# Mutations in a minibinder against 6-carboxy-5,6,7,8-tetrahydropterin synthase

The target is 6-carboxy-5,6,7,8-tetrahydropterin synthase from Clostridiaceae.

Target sequence: MSYLLECEESFDSSHFLKGHKGKCRNLHGHRWRIKYGLKANELIQSGSSEGMIIDFSDIKSLIKEYFKVYDHALILTDYKEETLTKEEKNFIQACEDMKFRIVHVPFRSTAENMSKFFFNELERVLSEKIPSKNFNVHYVTVYETPNNAATYGGIN

Starting binder sequence: NEERREEARAARMFIREAREKYNSGEASEKITRNFFKSAIEFFKARGLDYMAELFKREMKKLF

Backbone model:
């Protein structure tokens, strides 16, 4: 038997996906919603957090801090330079010159890939910041839009 | 349509950020002009003439 604690964070960012000829995904801006579940077999047994997996304010503070780098950012897949058009290279360089926030990822920034990526990132960050934790990330759901979401985890 | 809304959202994010950086002095006029010109060409190359025109209009408001 286990408990599941669910929380959500959001950030606004843009991305683009290179597509094949005639079907290119364009530059899109989203209010990304990241829902995550934390699973534990036992609750805290004493102290000010008794009866909790973890205090909501503590977990939200850590996770909100993690997601700060994505807010108002361009999420940019690390495309090989030879696959970028001149206009794409110039736009990226112009964003860098303006000192816009750019977050690089080594995968296409689909909702599916983002869900797996954030699952692994949240597990890493929580393990680093709370090494004695008795809970794990159970799933991450990424809402690219209110109606379009992808989940990683939650099956085992 | 929803795709146009997402494109417009991206455009507004970039235009707002560029305006803020220019007005605060964080970005020079030269760098800011180049950003708008580069964005215009980026949208034209992708067949998004409406977005290119939006950036052209916003650039003229700044300069």
């Amino acid at each position: 038997m286990s408990y599941l604690l669910e929380c959500e964070e959001s950030f606004d960012s843009s991305h683009f996906l290179k597509g094949h000829k005639g079907k290119c995904r364009n530059l899109h801006g989203h209010r990304w919603r990241i829902k995550y579940g934390l699973k534990a077999n036992e609750l805290i047994q004493s102290g000010s957090s008794e009866g909790m997996i973890i205090d909501f304010s503590d977990i939200k503070s850590l996770i909100k801090e993690y997601f700060k780098v994505y807010d108002h950012a361009l999420i940019l897949t690390d495309y090989k330079e030879e696959t970028l058009t001149k206009e794409e290279k110039n736009f990226i360089q112009a964003c860098e010159d303006m000192k816009f926030r750019i977050v690089h990822v080594p995968f296409r920034s689909t909702a599916e890939n983002m869900s797996k990526f954030f699952f692994n990132e949240l597990e890493r960050v929580l393990s680093e910041k709370i090494p004695s934790k008795n809970f794990n990330v159970h799933y991450v759901t990424v809402y690219e839009t209110p109606n379009n979401a992808a989940t990683y985890g939650g099956i085992n | 349509n929803e795709e146009r809304r997402e494109e417009a959202r991206a455009a507004r994010m970039f235009i707002r950020e560029a305006r803020e950086k220019y007005n605060s002095g964080e970005a020079s006029e030269k760098i800011t002009r180049n950003f708008f010109k580069s964005a215009i060409e980026f949208f034209k190359a992708r067949g998004l003439d409406y977005m290119a025109e939006l950036f052209k209009r916003e650039m003229k408001k700044l300069f």

All structures and binding outcomes here are computed predictions, not measurements.

## E7I/A10I

Predicted affinity is essentially unchanged by E7I/A10I. Binder position 7 trades its hydrogen bond to target N26 for nonpolar contact with L27, while the larger side chain at position 10 moves from target L27 and H28 to D12, G29 and H30. Binder E6 loses its hydrogen bonds, but binder R9 gains a salt bridge to target D12, which may compensate. The starting design is retained.

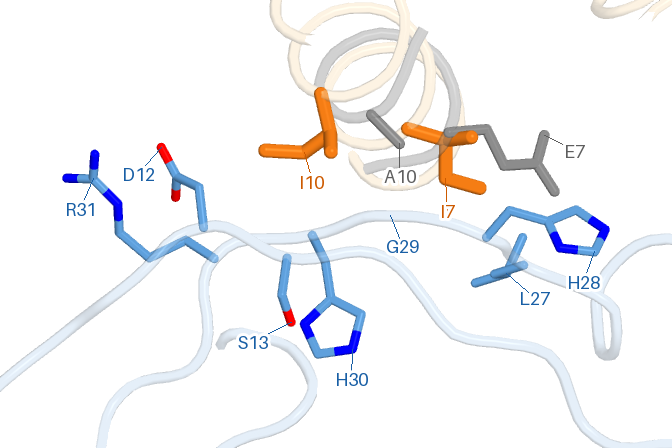
A10I and E7I near target D12, L27, G29 and H30, with the old binder laid onto the new pose, old side chains in gray, new ones in orange and target residues in blue. Throughout, dashed lines are the polar contacts of just the one model drawn; the text goes by what most predictions agree on, which may be fewer bonds.

## F43Y/R46E

The F43Y/R46E mutant is computed to be about as favorable as the start and is not kept. Reversing the charge at binder position 46 removes a hydrogen bond to the target R25 backbone and replaces a salt bridge to target E88 with a like-charge pairing. Binder Y43 only grazes target L27. New salt bridges from binder E3 and E7 to target R25 may offset these losses.

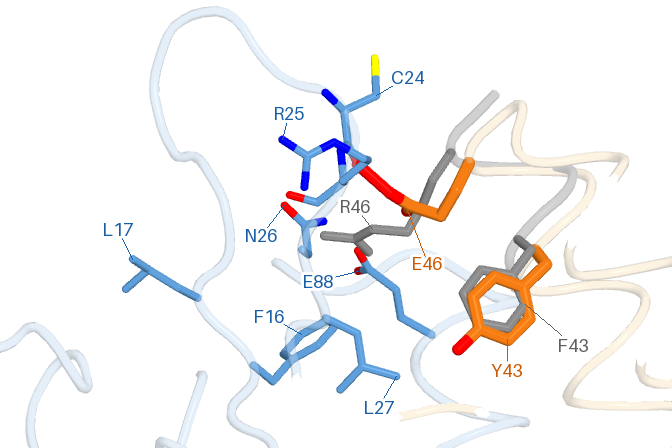
R46E and F43Y with target R25, L27 and E88.

## E6V/E17Y/K21L

With E6V/E17Y/K21L, predicted affinity holds level, and the starting design stays. Binder V6 lacks the side-chain hydrogen bond to target H28 but keeps the backbone bond to G29. Binder Y17 still meets target F100, and L21 still lies against target M98 and F100. The bond to H28 therefore appears dispensable.

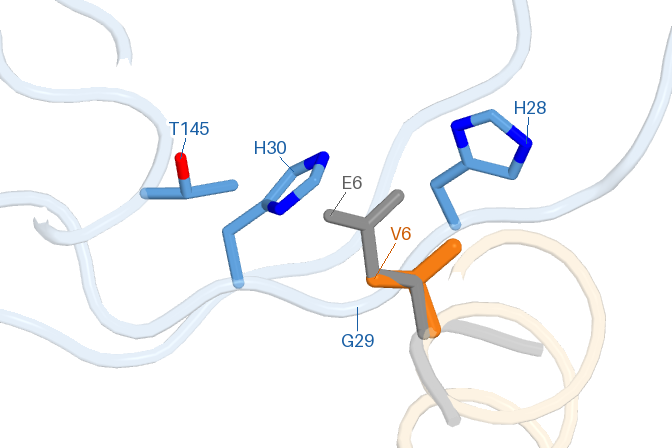
E6V beside target H28, G29 and H30.

## A10R/L48V

Predicted affinity falls with A10R/L48V, and the pair is discarded. Binder R10 leaves the site that alanine occupies against target L27 and H28 and forms a salt bridge with D12, while binder E6 loses its bonds to target H28 and G29. In the binder loop, the shorter V48 no longer reaches target N26. The A10I mutant rearranges similarly without penalty, so the cost may lie in the arginine itself or in the lost loop contact.

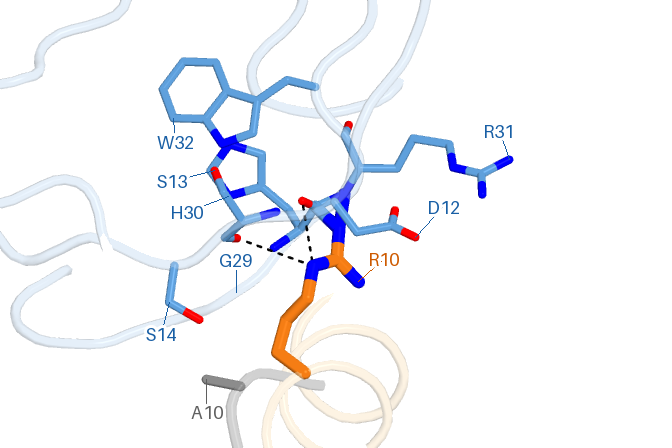
A10R among target D12, G29 and H30.

## R9F/F42M/F43L

R9F/F42M/F43L makes little difference to predicted affinity and is not carried forward. Binder F9 adds target D12 to the contacts that arginine makes with G29 and H30. Binder M42 reaches target E87 as well as E88 and F91, whereas the smaller L43 loses target L27. Gains and losses may cancel, or each mutation may matter little.

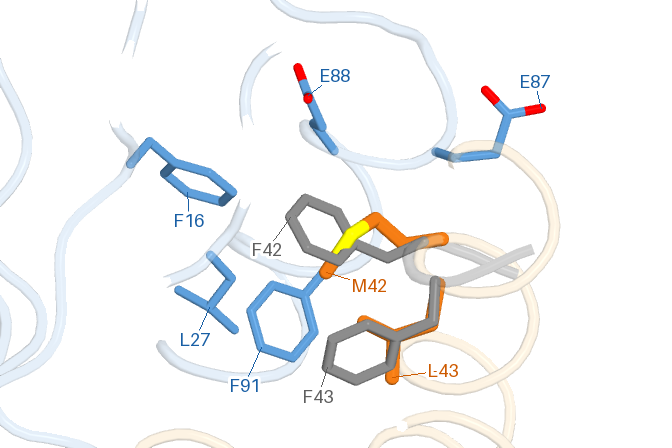
F42M and F43L facing target L27, E87, E88 and F91.

## R9F/E17M/K44E

Predicted affinity rises with R9F/E17M/K44E, which becomes the best design so far. Binder F9 again spans target D12, G29 and H30. Binder M17 touches target H72 in addition to F100, and its nonpolar side chain plausibly suits these rings better than a carboxylate. Binder position 44 has no stable contact before or after. Since R9F brings no net gain in the preceding mutant, M17 is a reasonable candidate, but no mutation is isolated.

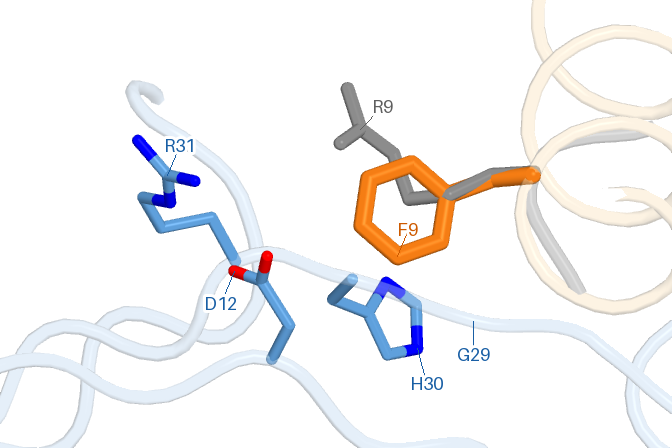
R9F against target D12, G29 and H30.

## R4Y/F35W

R4Y/F35W is computed to be strongly unfavorable relative to the best design so far and is dropped. Binder F35 sits in a hydrophobic patch formed by target F91, A94, M98 and F100. Tryptophan loses both phenylalanines and lies toward D97, and binder F14 loses target L27. Because binder position 4 makes no lasting contact in either form, the likeliest explanation is that the indole is too bulky for the patch.

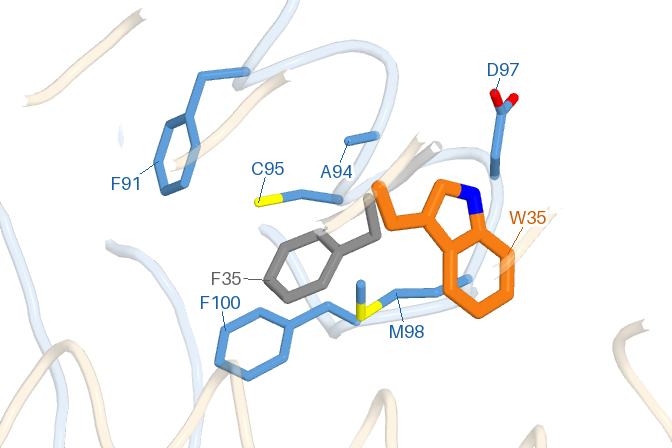
F35W with target F91, A94, D97, M98 and F100.

## M13W/E41K

M13W/E41K lowers predicted affinity and is also set aside. Binder W13 keeps target H72 but exchanges S13 for S14 and A73, and binder E3 loses its contact with target K23. Binder position 41 only brushes target E87, whichever charge it carries. The large ring may fit less well than methionine, although the mutant also gains hydrogen bonds elsewhere, so the contacts give no clear explanation.

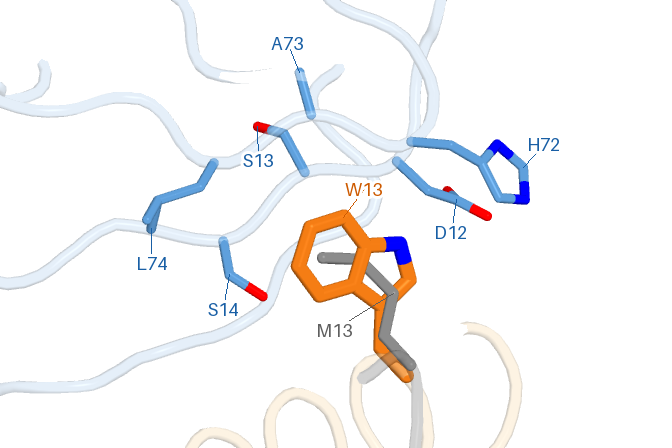
M13W near target S13, S14, H72 and A73.

## E7R/I31T/E41H

No appreciable change in predicted affinity follows from E7R/I31T/E41H, and the mutations are not kept. Binder R7 rests against target N26 without the hydrogen bond that glutamate makes. Binder T31 preserves contact with target D97 and M98, and H41 remains marginal to target E87. These positions seem to accept quite different chemistry.

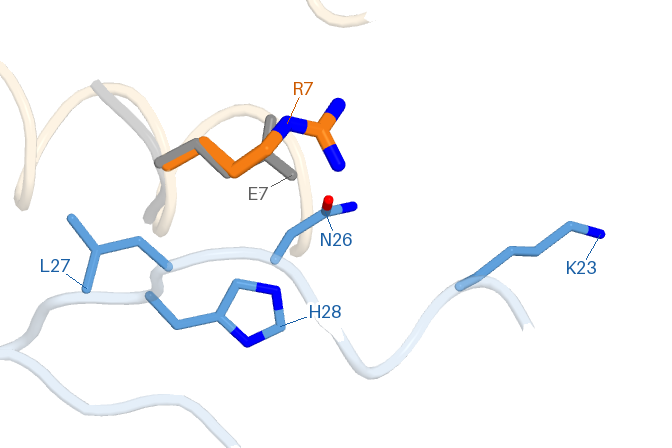
E7R beside target K23, N26 and H28.

## A10L/M17Y/K21F

The A10L/M17Y/K21F mutant is computed to be unfavorable and is rejected. Binder L10 extends to target G29, while the hydrogen bonds from binder E6 to G29 and from binder E7 to target N26 disappear. Binder Y17 gives up target H72 and bonds to the backbone of M98 and K99, and binder F21 loses target F100. Several larger side chains on one helix may disturb its seating, though their effects cannot be separated.

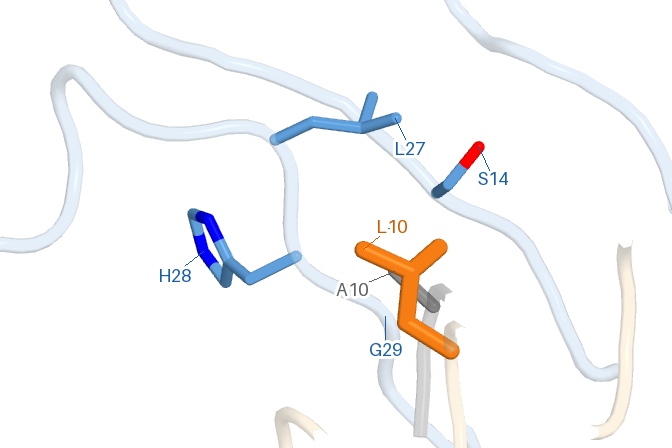
A10L against target L27, H28 and G29.

## E3Y/E6N/F35M

Predicted affinity stays about the same with E3Y/E6N/F35M, leaving the best design so far in place. Binder Y3 still touches target K23, and N6 retains the backbone bond to target G29. Binder M35 keeps every partner of the phenylalanine and adds target C95. Set against F35W, this suggests that the patch needs a nonpolar side chain that fits, aromatic or not.

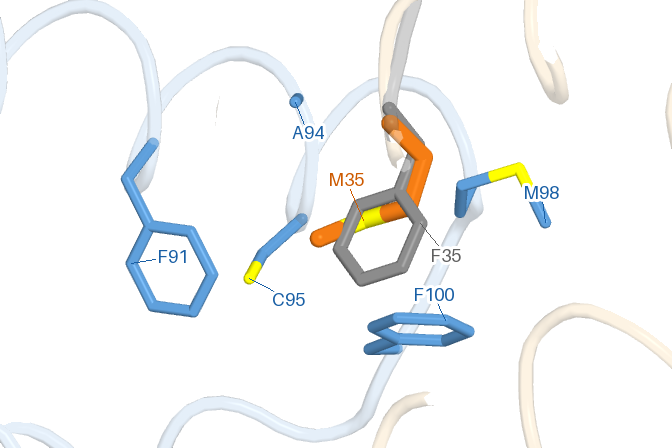
F35M among target F91, A94, C95, M98 and F100.

## R46K/L48Q

R46K/L48Q is computed to be favorable, and this mutant becomes the best design so far. Binder K46 preserves the salt bridge to target E88, adds contact with F16 and hydrogen bonds to the R25 backbone. Binder Q48 lies against target N26 as leucine does, but its amide also bonds to the L27 backbone, which a hydrocarbon side chain cannot do. Either bond to the target main chain could contribute to the gain.

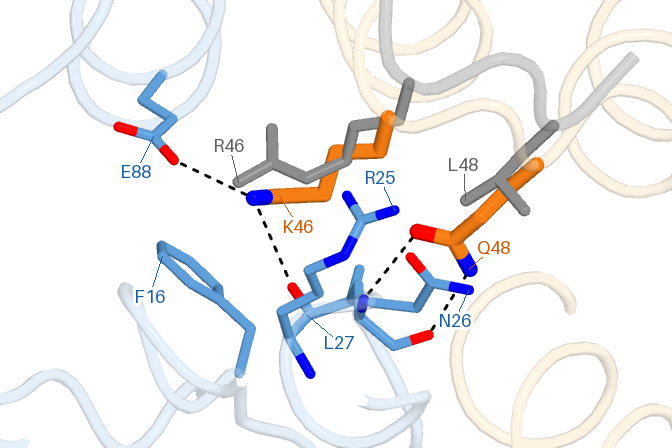
R46K and L48Q with target F16, R25, N26, L27 and E88.

## R16S/K46S

R16S/K46S leaves predicted affinity roughly where it is and is not adopted. Binder position 16 gives up only a glancing contact with target H72. Binder S46, however, loses the lysine's interactions with target F16, R25 and E88 and scarcely reaches N26. That this costs so little suggests that binder Q48 matters more than K46 in the preceding gain.

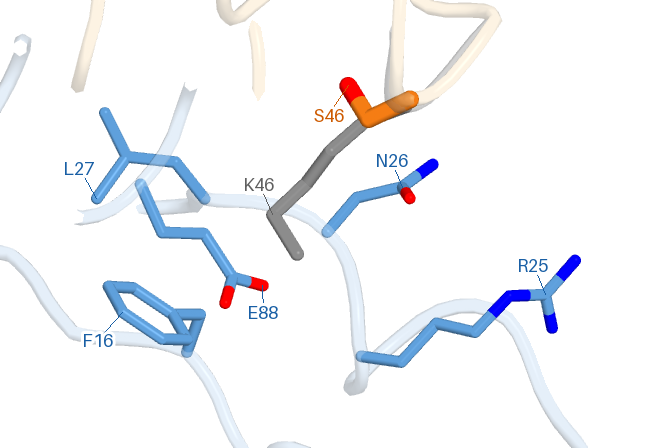
K46S near target F16, R25, N26 and E88.

## E3Q/F43Y

Predicted affinity falls for the E3Q/F43Y mutant, which is discarded. In the best design so far, binder E3 forms a salt bridge with target K23; neutral glutamine keeps the contact without the charge pairing. Binder Y43 still meets target L27, and binder E6 loses target H30. The missing salt bridge is a plausible cause, since the earlier, tolerated E3Y has no such bridge to break. A cost from the hydroxyl of Y43 cannot be excluded.

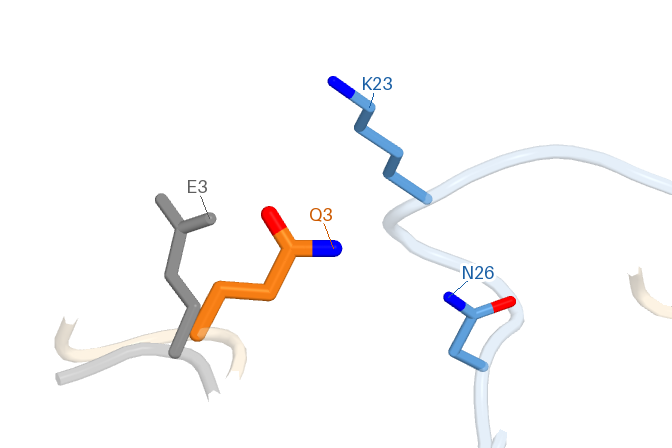
E3Q beside target K23 and N26.

## F9Y/K46I

F9Y/K46I is computed to be unfavorable and is not retained. Binder Y9 keeps the ring's packing and adds a hydrogen bond to target D12. Binder I46 loses the lysine's interactions, while binder E3 and E7 part from target K23 and N26, respectively. Because serine is tolerated at position 46, losing lysine is probably not a sufficient explanation, and the loosening at the start of the first helix may contribute.

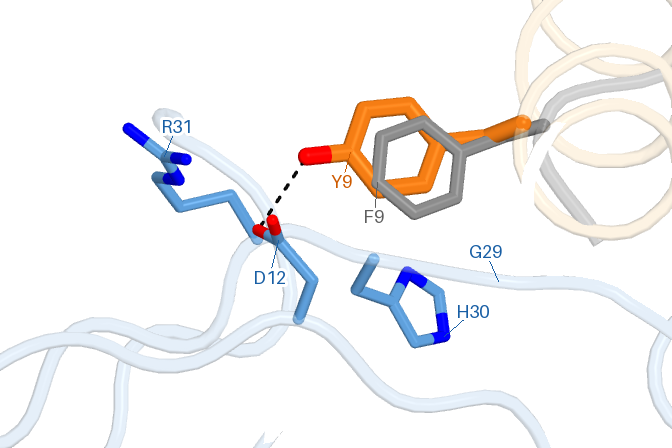
F9Y against target D12, G29 and H30.

## E7N/F9I/Q48V

With E7N/F9I/Q48V, predicted affinity falls, and the best design so far stands. Binder N7 bonds to target H28 in place of N26. Binder I9 keeps target G29 but loses D12 and H30, and binder V48 touches target N26 without bonding to the L27 backbone. The reduced coverage at position 9 and the missing amide at position 48 are both plausible causes.

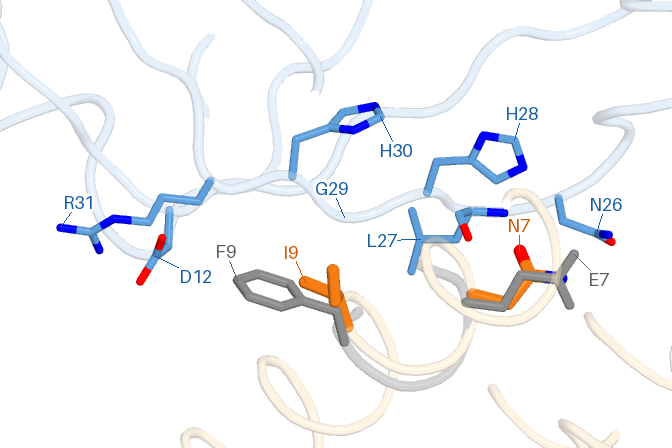
F9I and E7N with target D12, N26, H28, G29 and H30.

## M17R/F43Y/Q48T

M17R/F43Y/Q48T is computed to be unfavorable and is dropped. Binder R17 places a charged side chain by target F100 and loses H72, while binder Y43 only skims target L27. Binder T48 is polar but apparently too short to bond to the L27 backbone, and it hardly reaches target N26. Each mutation weakens a contact, so none can be singled out.

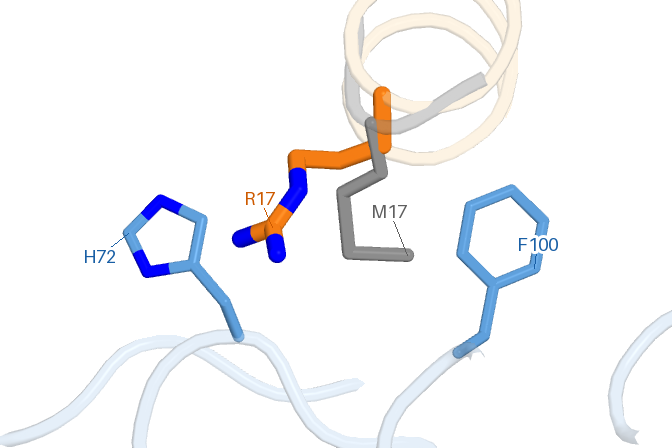
M17R near target H72 and F100.

## The final design: R9F/E17M/K44E/R46K/L48Q

The best design overall carries R9F/E17M/K44E/R46K/L48Q. Its predicted affinity is far higher than that of the start, and its interface is modelled with confidence.

Final binder sequence: NEERREEAFAARMFIRMAREKYNSGEASEKITRNFFKSAIEFFEAKGQDYMAELFKREMKKLF

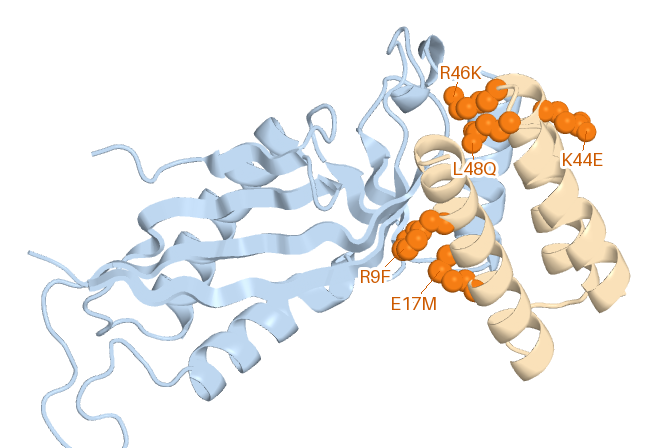
The final complex, with the target in pale blue, the binder in pale orange and the R9F/E17M/K44E/R46K/L48Q side chains as orange spheres.

The predictions favor a nonpolar core in which binder F14, F35, F42 and F43 together cover target L27, F91, M98 and F100. Position 35 accepts phenylalanine or methionine. Along the first helix, the favored combination is binder F9 over target D12, G29 and H30, a small A10 against target L27 and H28, and flexible methionines at 13 and 17 beside target H72.

At the rim, the predictions favor a glutamine at binder position 48, long enough to bond to the target L27 backbone, and probably a glutamate at position 3 to pair with target K23. Binder K46 pairs with target E88 but appears replaceable, and binder positions 6, 7, 31 and 41 tolerate some variety.

The clearest thing to avoid is tryptophan at binder position 35. Predicted affinity also falls in mutants with tryptophan at 13, arginine or leucine at 10, isoleucine or tyrosine at 9, arginine at 17, or valine or threonine at 48. These preferences are inferences, since each mutation is tested alongside others.